# Fitting an antibody to an aminomethyltransferase C-terminal domain

This site poses a problem of mixed chemistry. Arginines and carboxylates lie among prolines, methionines and exposed backbone, so a binder must replace the water around charged groups while also covering nonpolar surface. The target is a bacterial aminomethyltransferase C-terminal domain-containing protein, and the binder is an antibody Fv.

Target sequence: MLRKIRDEGPSRKLAAFSMIGRGIPRHGYVISDGQNAIGEVSSGGPSPTLDMNIGMGYVPIEYSTLGSTIFIEIRGRPVEAKVTTLPFYTRRRNA

Starting Fv: VH: EVQLVESGGGLVKPGGSLKLSCTASGFTFSDYEMSWVRQTPEKRLEWVAFIIASGLFSYYPDTVKGRFTISRDNAENTLYLQMSSLKSEDTAIYYCARSNSNAMNYWGLGTTLTVSS VL: DIQMTQSPSSLSASLGGRVTITCKASQDIHGELAWYQHKPGKGPRLLIHYTNYLQPGIPSRFSGSGSGRDYSFSISNLEPEDVATYYCLQDDDLPSFGAGTKLELK

Modelled complex:
């Protein structure tokens, strides 16, 4: 088990997400699939511009599909979130 | 436009049961957490239950835990509150509320439950 | 269970005046506090979330502040439509409301 995981090494990706349920994602909160831990919040907070709470965290690549559901464990409760594009991605406009 | 319409309130004797419904329209119901909140005759607001968007988890305060069950039918855009072992202190106006990640930001007009002999 | 102590229970103030309502939590709620307005025959209306984030469409004469266990809500330049009952709500743990403050105009 540990040998297989180490040898294949889960490819991990920084995923952005928006909260569906009530709560603010904070550094160190567990990211889960509803049952098992899959990652950890690296940053998060309110977004007044988007009128929602947003965050980022590293997850295995299979959990980084845009629009998919992940959970942020807040005070021991799984709170739903949706994987989104990175909020800092700035598309350069043509002139 | 967002609408939440509660129904099913009425007069029930102590120890009785009643099921409330809340029909939602104007938004994608399955994307939102939903809650029941009640206003007592003393004008207190009390949170009664909430259920996450997928329906996988539900939460209750100790005052109603074991007596009330929140559920949702995402295909029918309907939220429910099944209440049993009703007490006089359950007399209230019951509101259905939709939450975004910040707060309960849309509310219905409520349906009234009276528990009396 | 987080208990919210809201005061005062009622207020009477003049048009154009300013009022302040407070809520004290039984434990640190980390700024996760909302303020609601409630008028008879309507559902509660969200005014402020996360201590001081004003909801879209709510006038800037409504404001909130606080941290830890101690939170305040103020209305300046009072208008007739501000007659209502106001409630705080903590959402740091399972939700709980303050007892409410009834605002009347003189």
């Amino acid at each position: 088990m540990l040998r297989k995981i180490r040898d294949e090494g889960p490819s991990r990706k920084l995923a952005a997400f928006s909260m569906i349920g009530r709560g603010i994602p904070r550094h160190g909160y567990v990211i889960s699939d509803g049952q098992n831990a899959i990652g950890e919040v690296s940053s998060g907070g309110p977004s007044p511009t988007l009128d929602m709470n947003i965050g980022m965290g590293y997850v295995p690549i299979e959990y980084s599909t845009l629009g998919s559901t992940i959970f942020i464990e807040i005070r021991g409760r799984p709170v739903e979130a949706k994987v989104t594009t990175l909020p800092f991605y700035t598309r350069r406009r043509n002139a | 436009e967002v609408q939440l319409v509660e129904s099913g309130g009425g007069l029930v004797k102590p120890g009785g049961s009643l099921k409330l419904s809340c029909t939602a329209s104007g938004f994608t119901f399955s994307d939102y957490e939903m809650s029941w909140v009640r206003q007592t005759p003393e004008k207190r607001l009390e949170w009664v239950a909430f259920i996450i968007a997928s329906g996988l988890f539900s939460y209750y305060p100790d005052t109603v835990k074991g007596r009330f069950t929140i559920s949702r039918d995402n295909a029918e855009n309907t939220l429910y509150l099944q209440m049993s072992s009703l007490k006089s202190e359950d007399t209230a106006i019951y509101y259905c509320a939709r939450s975004n990640s910040n707060a309960m930001n849309y509310w219905g007009l409520g349906t009234t439950l009276t528990v009396s002999s | 269970d987080i208990q919210m102590t809201q005061s005062p229970s009622s207020l009477s103030a003049s048009l154009g005046g300013r009022v302040t309502i407070t809520c004290k939590a039984s434990q640190d709620i980390h700024g996760e506090l909302a303020w609601y307005q409630h008028k008879p025959g309507k559902g509660p209306r969200l005014l402020i979330h996360y201590t001081n984030y004003l909801q879209p469409g709510i006038p800037s004469r409504f404001s909130g502040s606080g941290s830890g266990r101690d939170y305040s809500f103020s209305i300046s330049n009072l208008e007739p439509e501000d007659v209502a009952t106001y409630y705080c709500l903590q959402d740091d743990d399972l939700p709980s409301f303050g007892a409410g403050t009834k605002l009347e105009l003189k």

Every structure here, and every gain, loss or tie, is a computational estimate rather than a measurement. Antibody residues carry the prefix H: (heavy) or L: (light) and are numbered sequentially along each chain; target residues have no prefix. Each variant is built on, and compared with, the running best.

## The CDR-H3 tip and its surroundings

In terms of binding the target, H:Ser101→Phe + H:Asn102→Asp presumably makes the binder far inferior to the starting design. In CDR-H3, H:Ser101 lies against Met19 and hydrogen-bonds to Gly23 and Asn53, while H:Asn102 bonds to Asp51. The variant cannot be placed reliably. A bulky ring may not fit here, and the new carboxylate may repel Asp51.

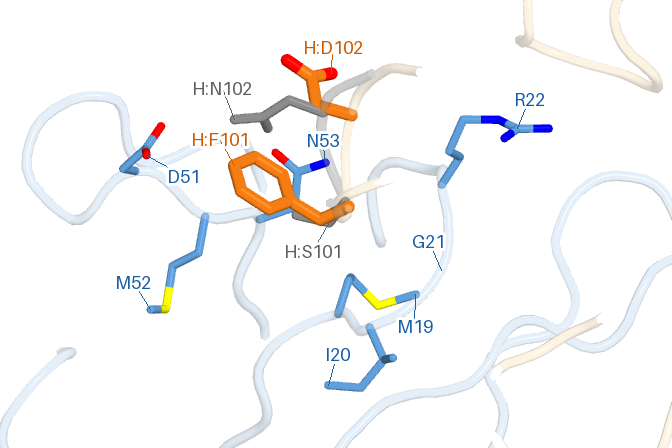
H:Ser101→Phe + H:Asn102→Asp near Met19, Asp51 and Asn53, with old side chains gray, new ones orange and target residues blue. Throughout, dashed lines are the polar contacts of just the one model drawn; the text follows the consensus of the predictions, so the two can differ.

For the H:Ile52→Leu + L:Leu94→Gly variant, the interface is predicted to bind better, and both mutations are kept. In CDR-H2, leucine rests against Glu80 as isoleucine did; in CDR-L3, glycine gives up steady contact with Arg77. The interface seems to resettle: H:Glu33 and H:Tyr59 gain hydrogen bonds to the backbones of Arg22 and Pro78, and H:Leu56 reaches Phe71. These gains may outweigh the lost L:His30–Arg75 hydrogen bond and L:Asp93–Arg77 salt bridge.

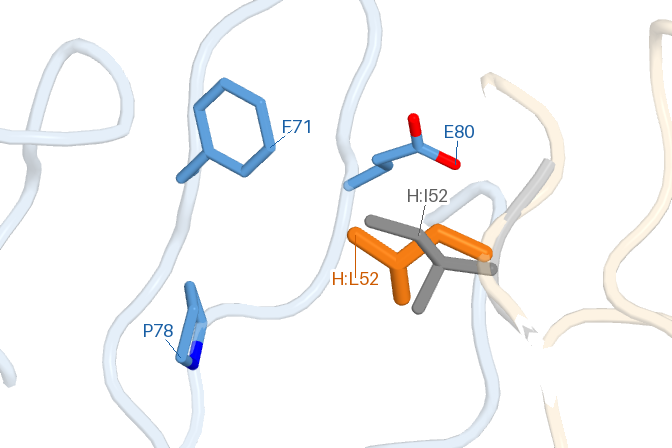
H:Ile52→Leu beside Phe71, Pro78 and Glu80.

The model suggests that H:Asn102→Tyr + L:Tyr53→Trp + L:Asp92→Tyr leaves affinity higher than before, so all three are carried forward. H:Tyr102 still hydrogen-bonds to Asp51, though no longer to its backbone, and adds contact with Met52. In CDR-L2, L:Trp53 spreads from Pro48 across Pro46 and Ser47. L:Tyr92 trades a salt bridge with Arg75 for close contact, retaining its backbone hydrogen bond. Broader aromatic coverage is a plausible common cause.

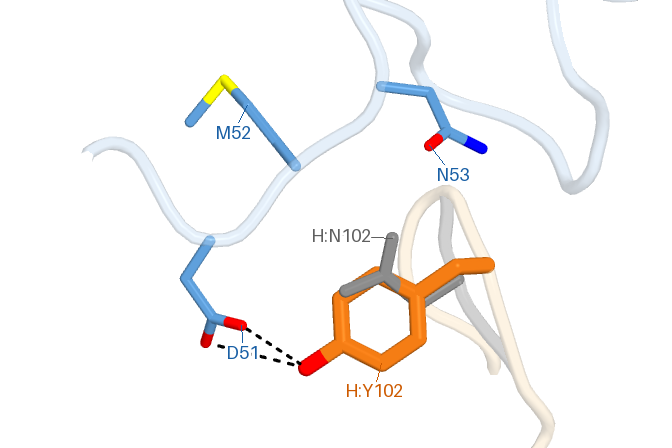
H:Asn102→Tyr beside Asp51, Met52 and Asn53.

## CDR-H2 and the light-chain rim

Adding H:Phe50→Val + H:Leu56→Arg should make binding tighter, and this variant becomes the running best. Valine relinquishes the ring's contact with Arg77. H:Arg56 keeps leucine's contact with Phe71, extends over Gly34 and hydrogen-bonds to the Asp33 backbone, while H:Phe57 also meets Phe71. Arginine probably suits this edge because it carries hydrogen-bond donors on a long nonpolar stem.

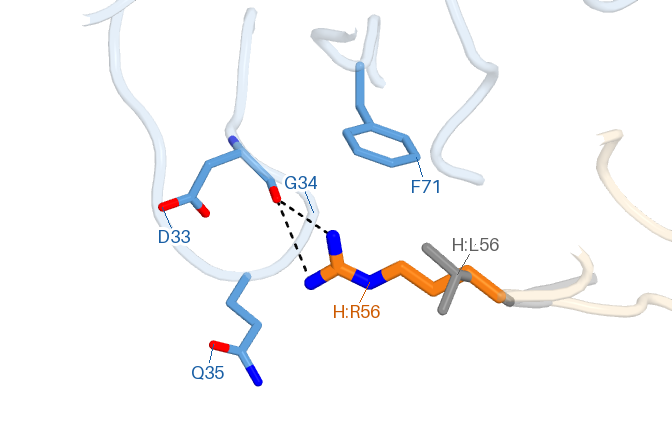
H:Leu56→Arg beside Asp33, Gly34 and Phe71.

With H:Ser54→Gly + L:His30→Gly, predicted binding is diminished. The glycines retain the backbone hydrogen bonds to Glu80 and Arg26, respectively, but the serine hydroxyl's bond to Glu80 disappears. That loss, or greater loop flexibility, could be responsible.

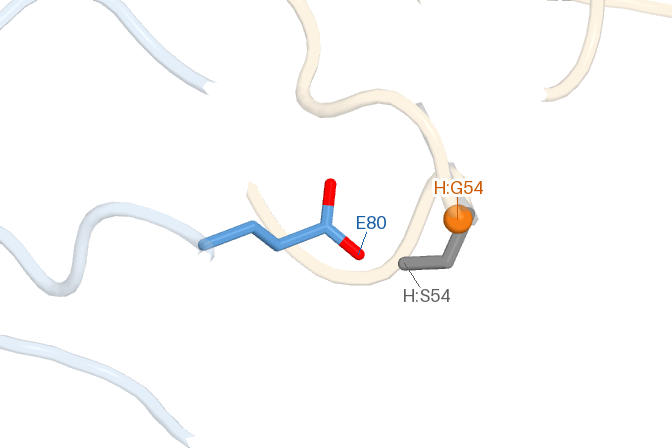
H:Ser54→Gly beside Glu80.

L:Tyr92→Thr + L:Gly94→Val presumably makes the binder inferior to the running best. Threonine only grazes Arg75, without tyrosine's backbone bond, and valine finds no lasting partner where glycine skimmed Arg77. The H:Glu33 and L:His30 bonds to Arg22's backbone and to Arg26 also go, as does the H:Arg56–Phe71 contact, suggesting a wider shift.

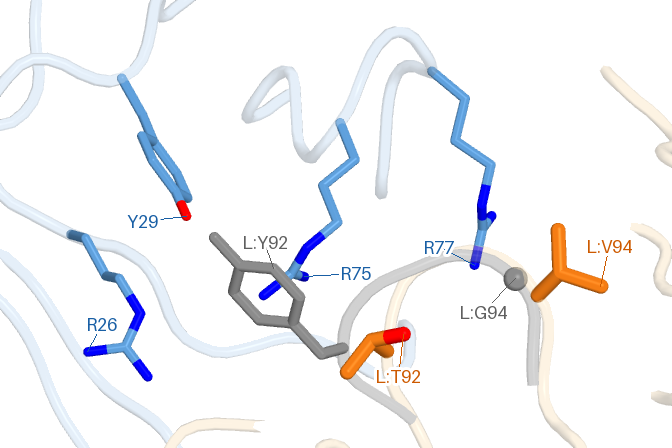
L:Tyr92→Thr + L:Gly94→Val near Arg26, Arg75 and Arg77.

## Around Arg22, Phe71 and Arg75

For the H:Ser99→Gln + H:Met104→Leu variant, the modelled interface binds worse. Both original CDR-H3 residues touch Arg22. Glutamine stays in contact but lacks serine's hydrogen bond, and leucine falls away. Although L:Pro95 now presses against Arg22, the salt bridges from H:Glu33 and L:Asp91 vanish, probably leaving its charge poorly compensated.

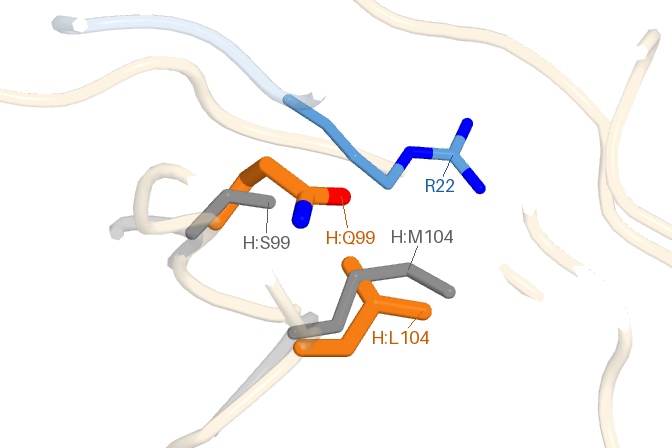
H:Ser99→Gln + H:Met104→Leu around Arg22.

The model suggests that H:Ser101→Leu + L:Asp91→Leu + L:Tyr92→Arg leaves affinity far lower than before. No dependable complex emerges, so the causes are conjectural. The mutations remove a hydroxyl that bonds to Asn53, delete a carboxylate paired with Arg22 and put positive charge beside Arg75.

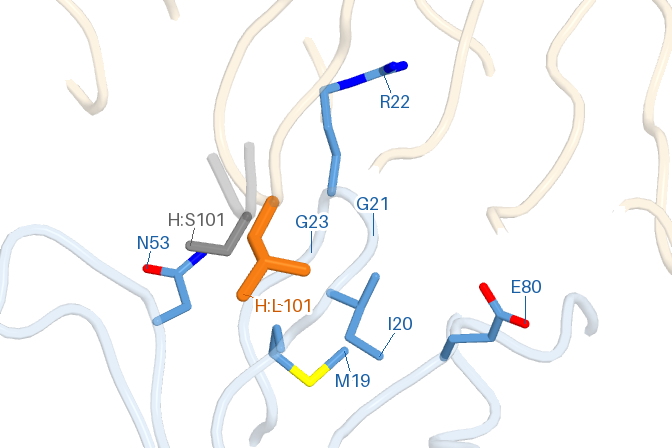
H:Ser101→Leu near Met19, Gly23 and Asn53, with the variant overlaid on the earlier design's pose.

Adding H:Arg56→His + L:Gly94→Phe should make binding weaker. Histidine misses Asp33 and Gly34 and merely brushes Phe71. Phenylalanine makes firmer contact with Arg77 than glycine does, but H:Glu33 loses its bond to the Arg22 backbone. The same bond disappears in the L:Val94 variant, hinting that this position needs to stay small.

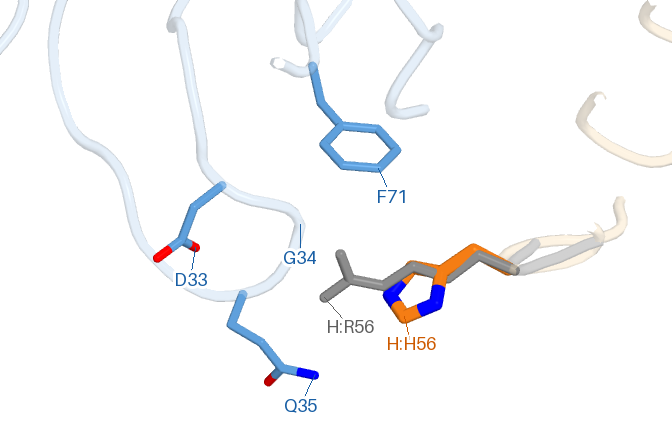
H:Arg56→His beside Asp33, Gly34 and Phe71.

With H:Ser101→Arg + L:Asp93→Asn, predicted binding is greatly diminished. L:Asn93 touches Arg75 much as aspartate did. H:Arg101 reaches Met19 and Met52 and keeps its backbone bond to Asn53, but loses the backbone pairing with Gly23 and the hydroxyl's bond to Asn53. These losses seem the likelier cause.

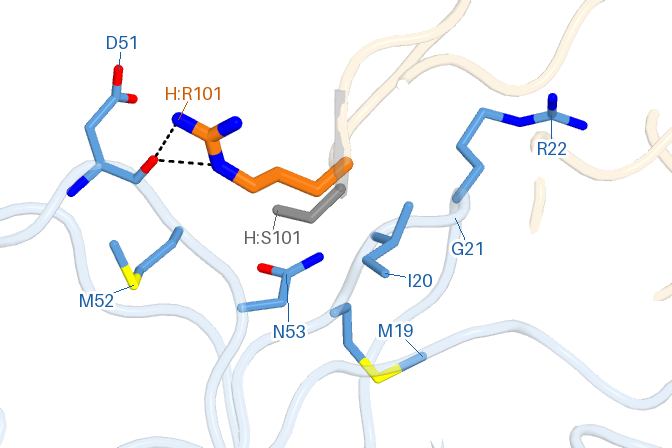
H:Ser101→Arg among Met19, Met52 and Asn53.

H:Ala53→His + H:Ser101→Leu + L:Glu32→Phe presumably makes the binder far inferior to the running best. Its placement is too uncertain to assign contacts. Besides replacing the serine, it enlarges a residue whose backbone bonds to Glu80 and removes the CDR-L1 glutamate that touches Ile24 and pairs with Arg26.

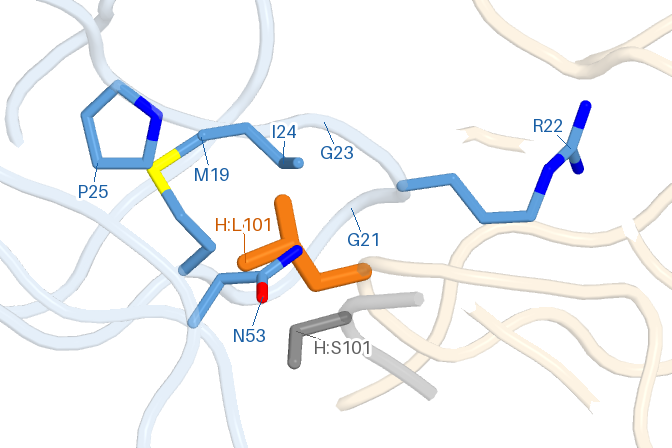
H:Ser101→Leu near Met19, Gly23 and Asn53, shown by superimposing the variant on the earlier design's pose.

For the H:Arg56→Gln + L:Tyr92→Asp variant, the interface is expected to bind worse. Glutamine, like histidine, loses Asp33 and Gly34 and scarcely meets Phe71, perhaps for lack of reach. Aspartate keeps the backbone bond to Arg75 but neither replaces the ring's contact nor recovers the original salt bridge. L:His30 also releases Arg26.

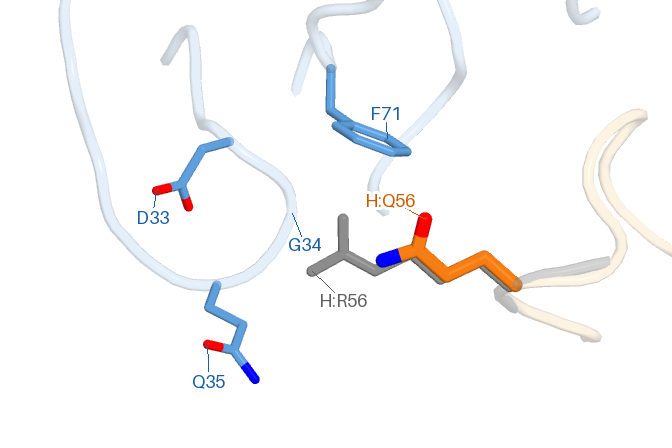
H:Arg56→Gln beside Asp33, Gly34 and Phe71.

## The Gly21–Arg26 loop and its neighbors

The model suggests that H:Val50→Asn + L:Glu32→Thr + L:Tyr92→Trp leaves affinity about where it was, so the running best stands. Asparagine adds only a glancing contact with Arg22, and threonine abandons Ile24 and the Arg26 salt bridge. Tryptophan, however, keeps tyrosine's hold on Arg75 and also covers Arg26, while L:Tyr50 gains a hydrogen bond to Asn53. These gains may offset both the missing glutamate and lost contacts at H:Tyr102, L:His30 and L:Trp53.

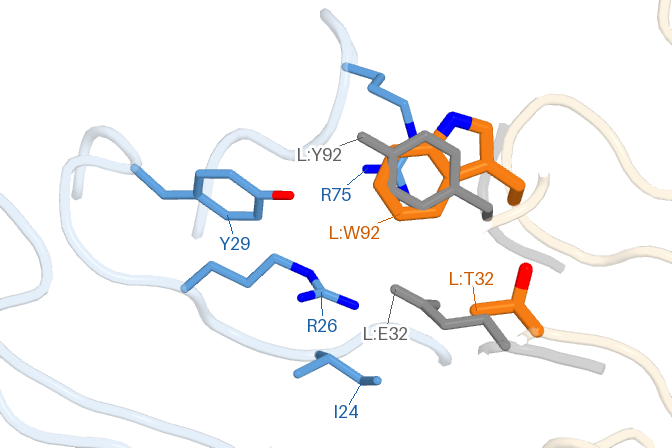
L:Tyr92→Trp + L:Glu32→Thr near Ile24, Arg26 and Arg75.

Adding H:Ser101→Gly + L:Pro95→Lys should make binding much weaker. Glycine retains only the backbone bond to Asn53, and lysine, like proline, hardly touches Arg22. That arginine exchanges its H:Glu33 salt bridge and H:Ser99 contacts for bonds with L:Glu32 and the H:Tyr102 backbone. Since glycine adds no bulk, crowding alone seems unable to explain the variants at H:Ser101; the serine's hydrogen bonds probably matter too.

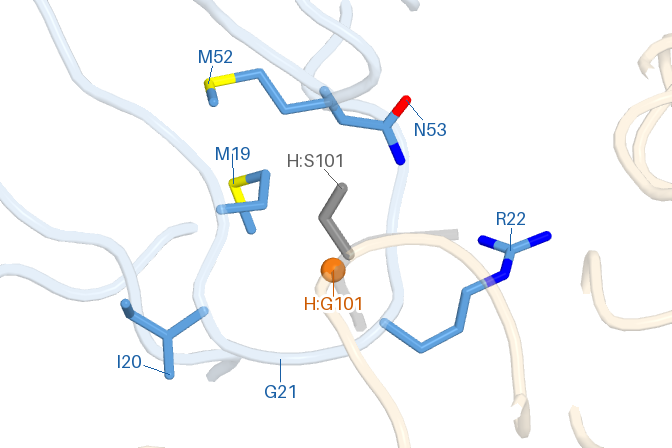
H:Ser101→Gly near Met19, Arg22 and Asn53.

With L:Tyr50→Ile + L:Pro95→Phe, predicted binding is diminished. Isoleucine keeps Pro46 but loses Ile24, both of which tyrosine spanned. Phenylalanine leans on Arg22 more than proline did, and L:Asp91 adds a backbone bond there. However, the H:Glu33 salt bridge and H:Ser99 contacts are lost, suggesting that the ring displaces the arginine.

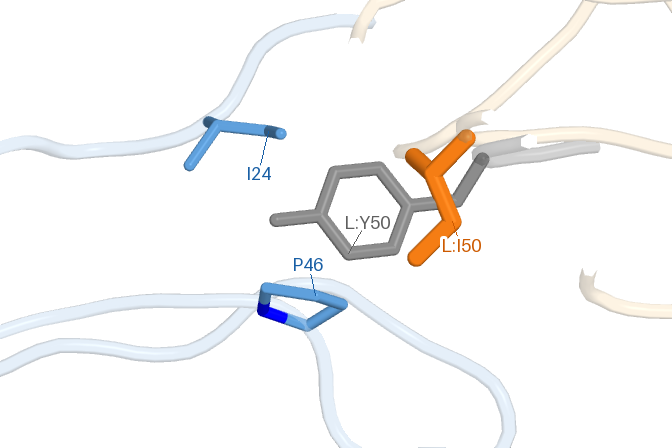
L:Tyr50→Ile beside Ile24 and Pro46.

## What the target wants from a binder

The overall best design carries H:Phe50→Val + H:Ile52→Leu + H:Leu56→Arg + H:Asn102→Tyr + L:Tyr53→Trp + L:Asp92→Tyr + L:Leu94→Gly. Its interface is confidently modelled, and it is predicted to bind far better than the start.

Final Fv: VH: EVQLVESGGGLVKPGGSLKLSCTASGFTFSDYEMSWVRQTPEKRLEWVAVILASGRFSYYPDTVKGRFTISRDNAENTLYLQMSSLKSEDTAIYYCARSNSYAMNYWGLGTTLTVSS VL: DIQMTQSPSSLSASLGGRVTITCKASQDIHGELAWYQHKPGKGPRLLIHYTNWLQPGIPSRFSGSGSGRDYSFSISNLEPEDVATYYCLQDYDGPSFGAGTKLELK

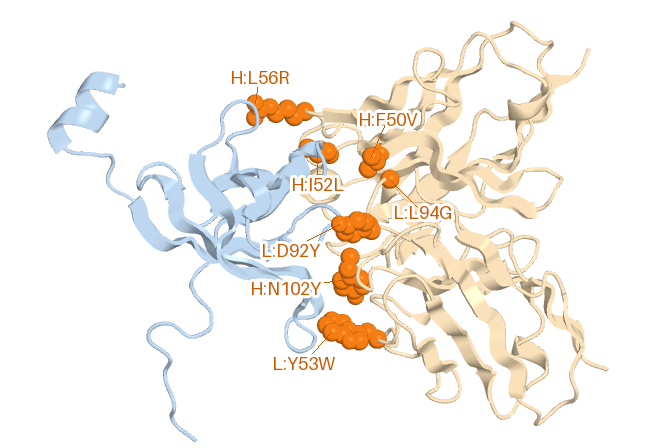
The final complex, with the target pale blue, the binder pale orange and side chains that differ from the start as orange spheres.

Because mutations always come in groups, preferences at single positions are inferences. The predictions favor a polar core: H:Ser101 against Gly23 and Asn53, and H:Glu33, H:Ser99 and L:Asp91 around Arg22. Every variant that replaces H:Ser101 fares far worse, and every one seen to break the H:Glu33 salt bridge also loses ground.

Around that core, they favor aromatic side chains: H:Tyr102 at Asp51 and Met52, L:Tyr50 and L:Trp53 across Ile24 and Pro46–Pro48, and tyrosine or possibly tryptophan at L:92 against Arg75. The long H:Arg56 suits the Asp33–Phe71 edge, and the H:Ser54 hydroxyl suits Glu80. The changes to avoid are replacing H:Ser101, disturbing the partners of Arg22, shortening H:Arg56, removing the ring at L:92 and adding bulk at L:Gly94 or L:Pro95.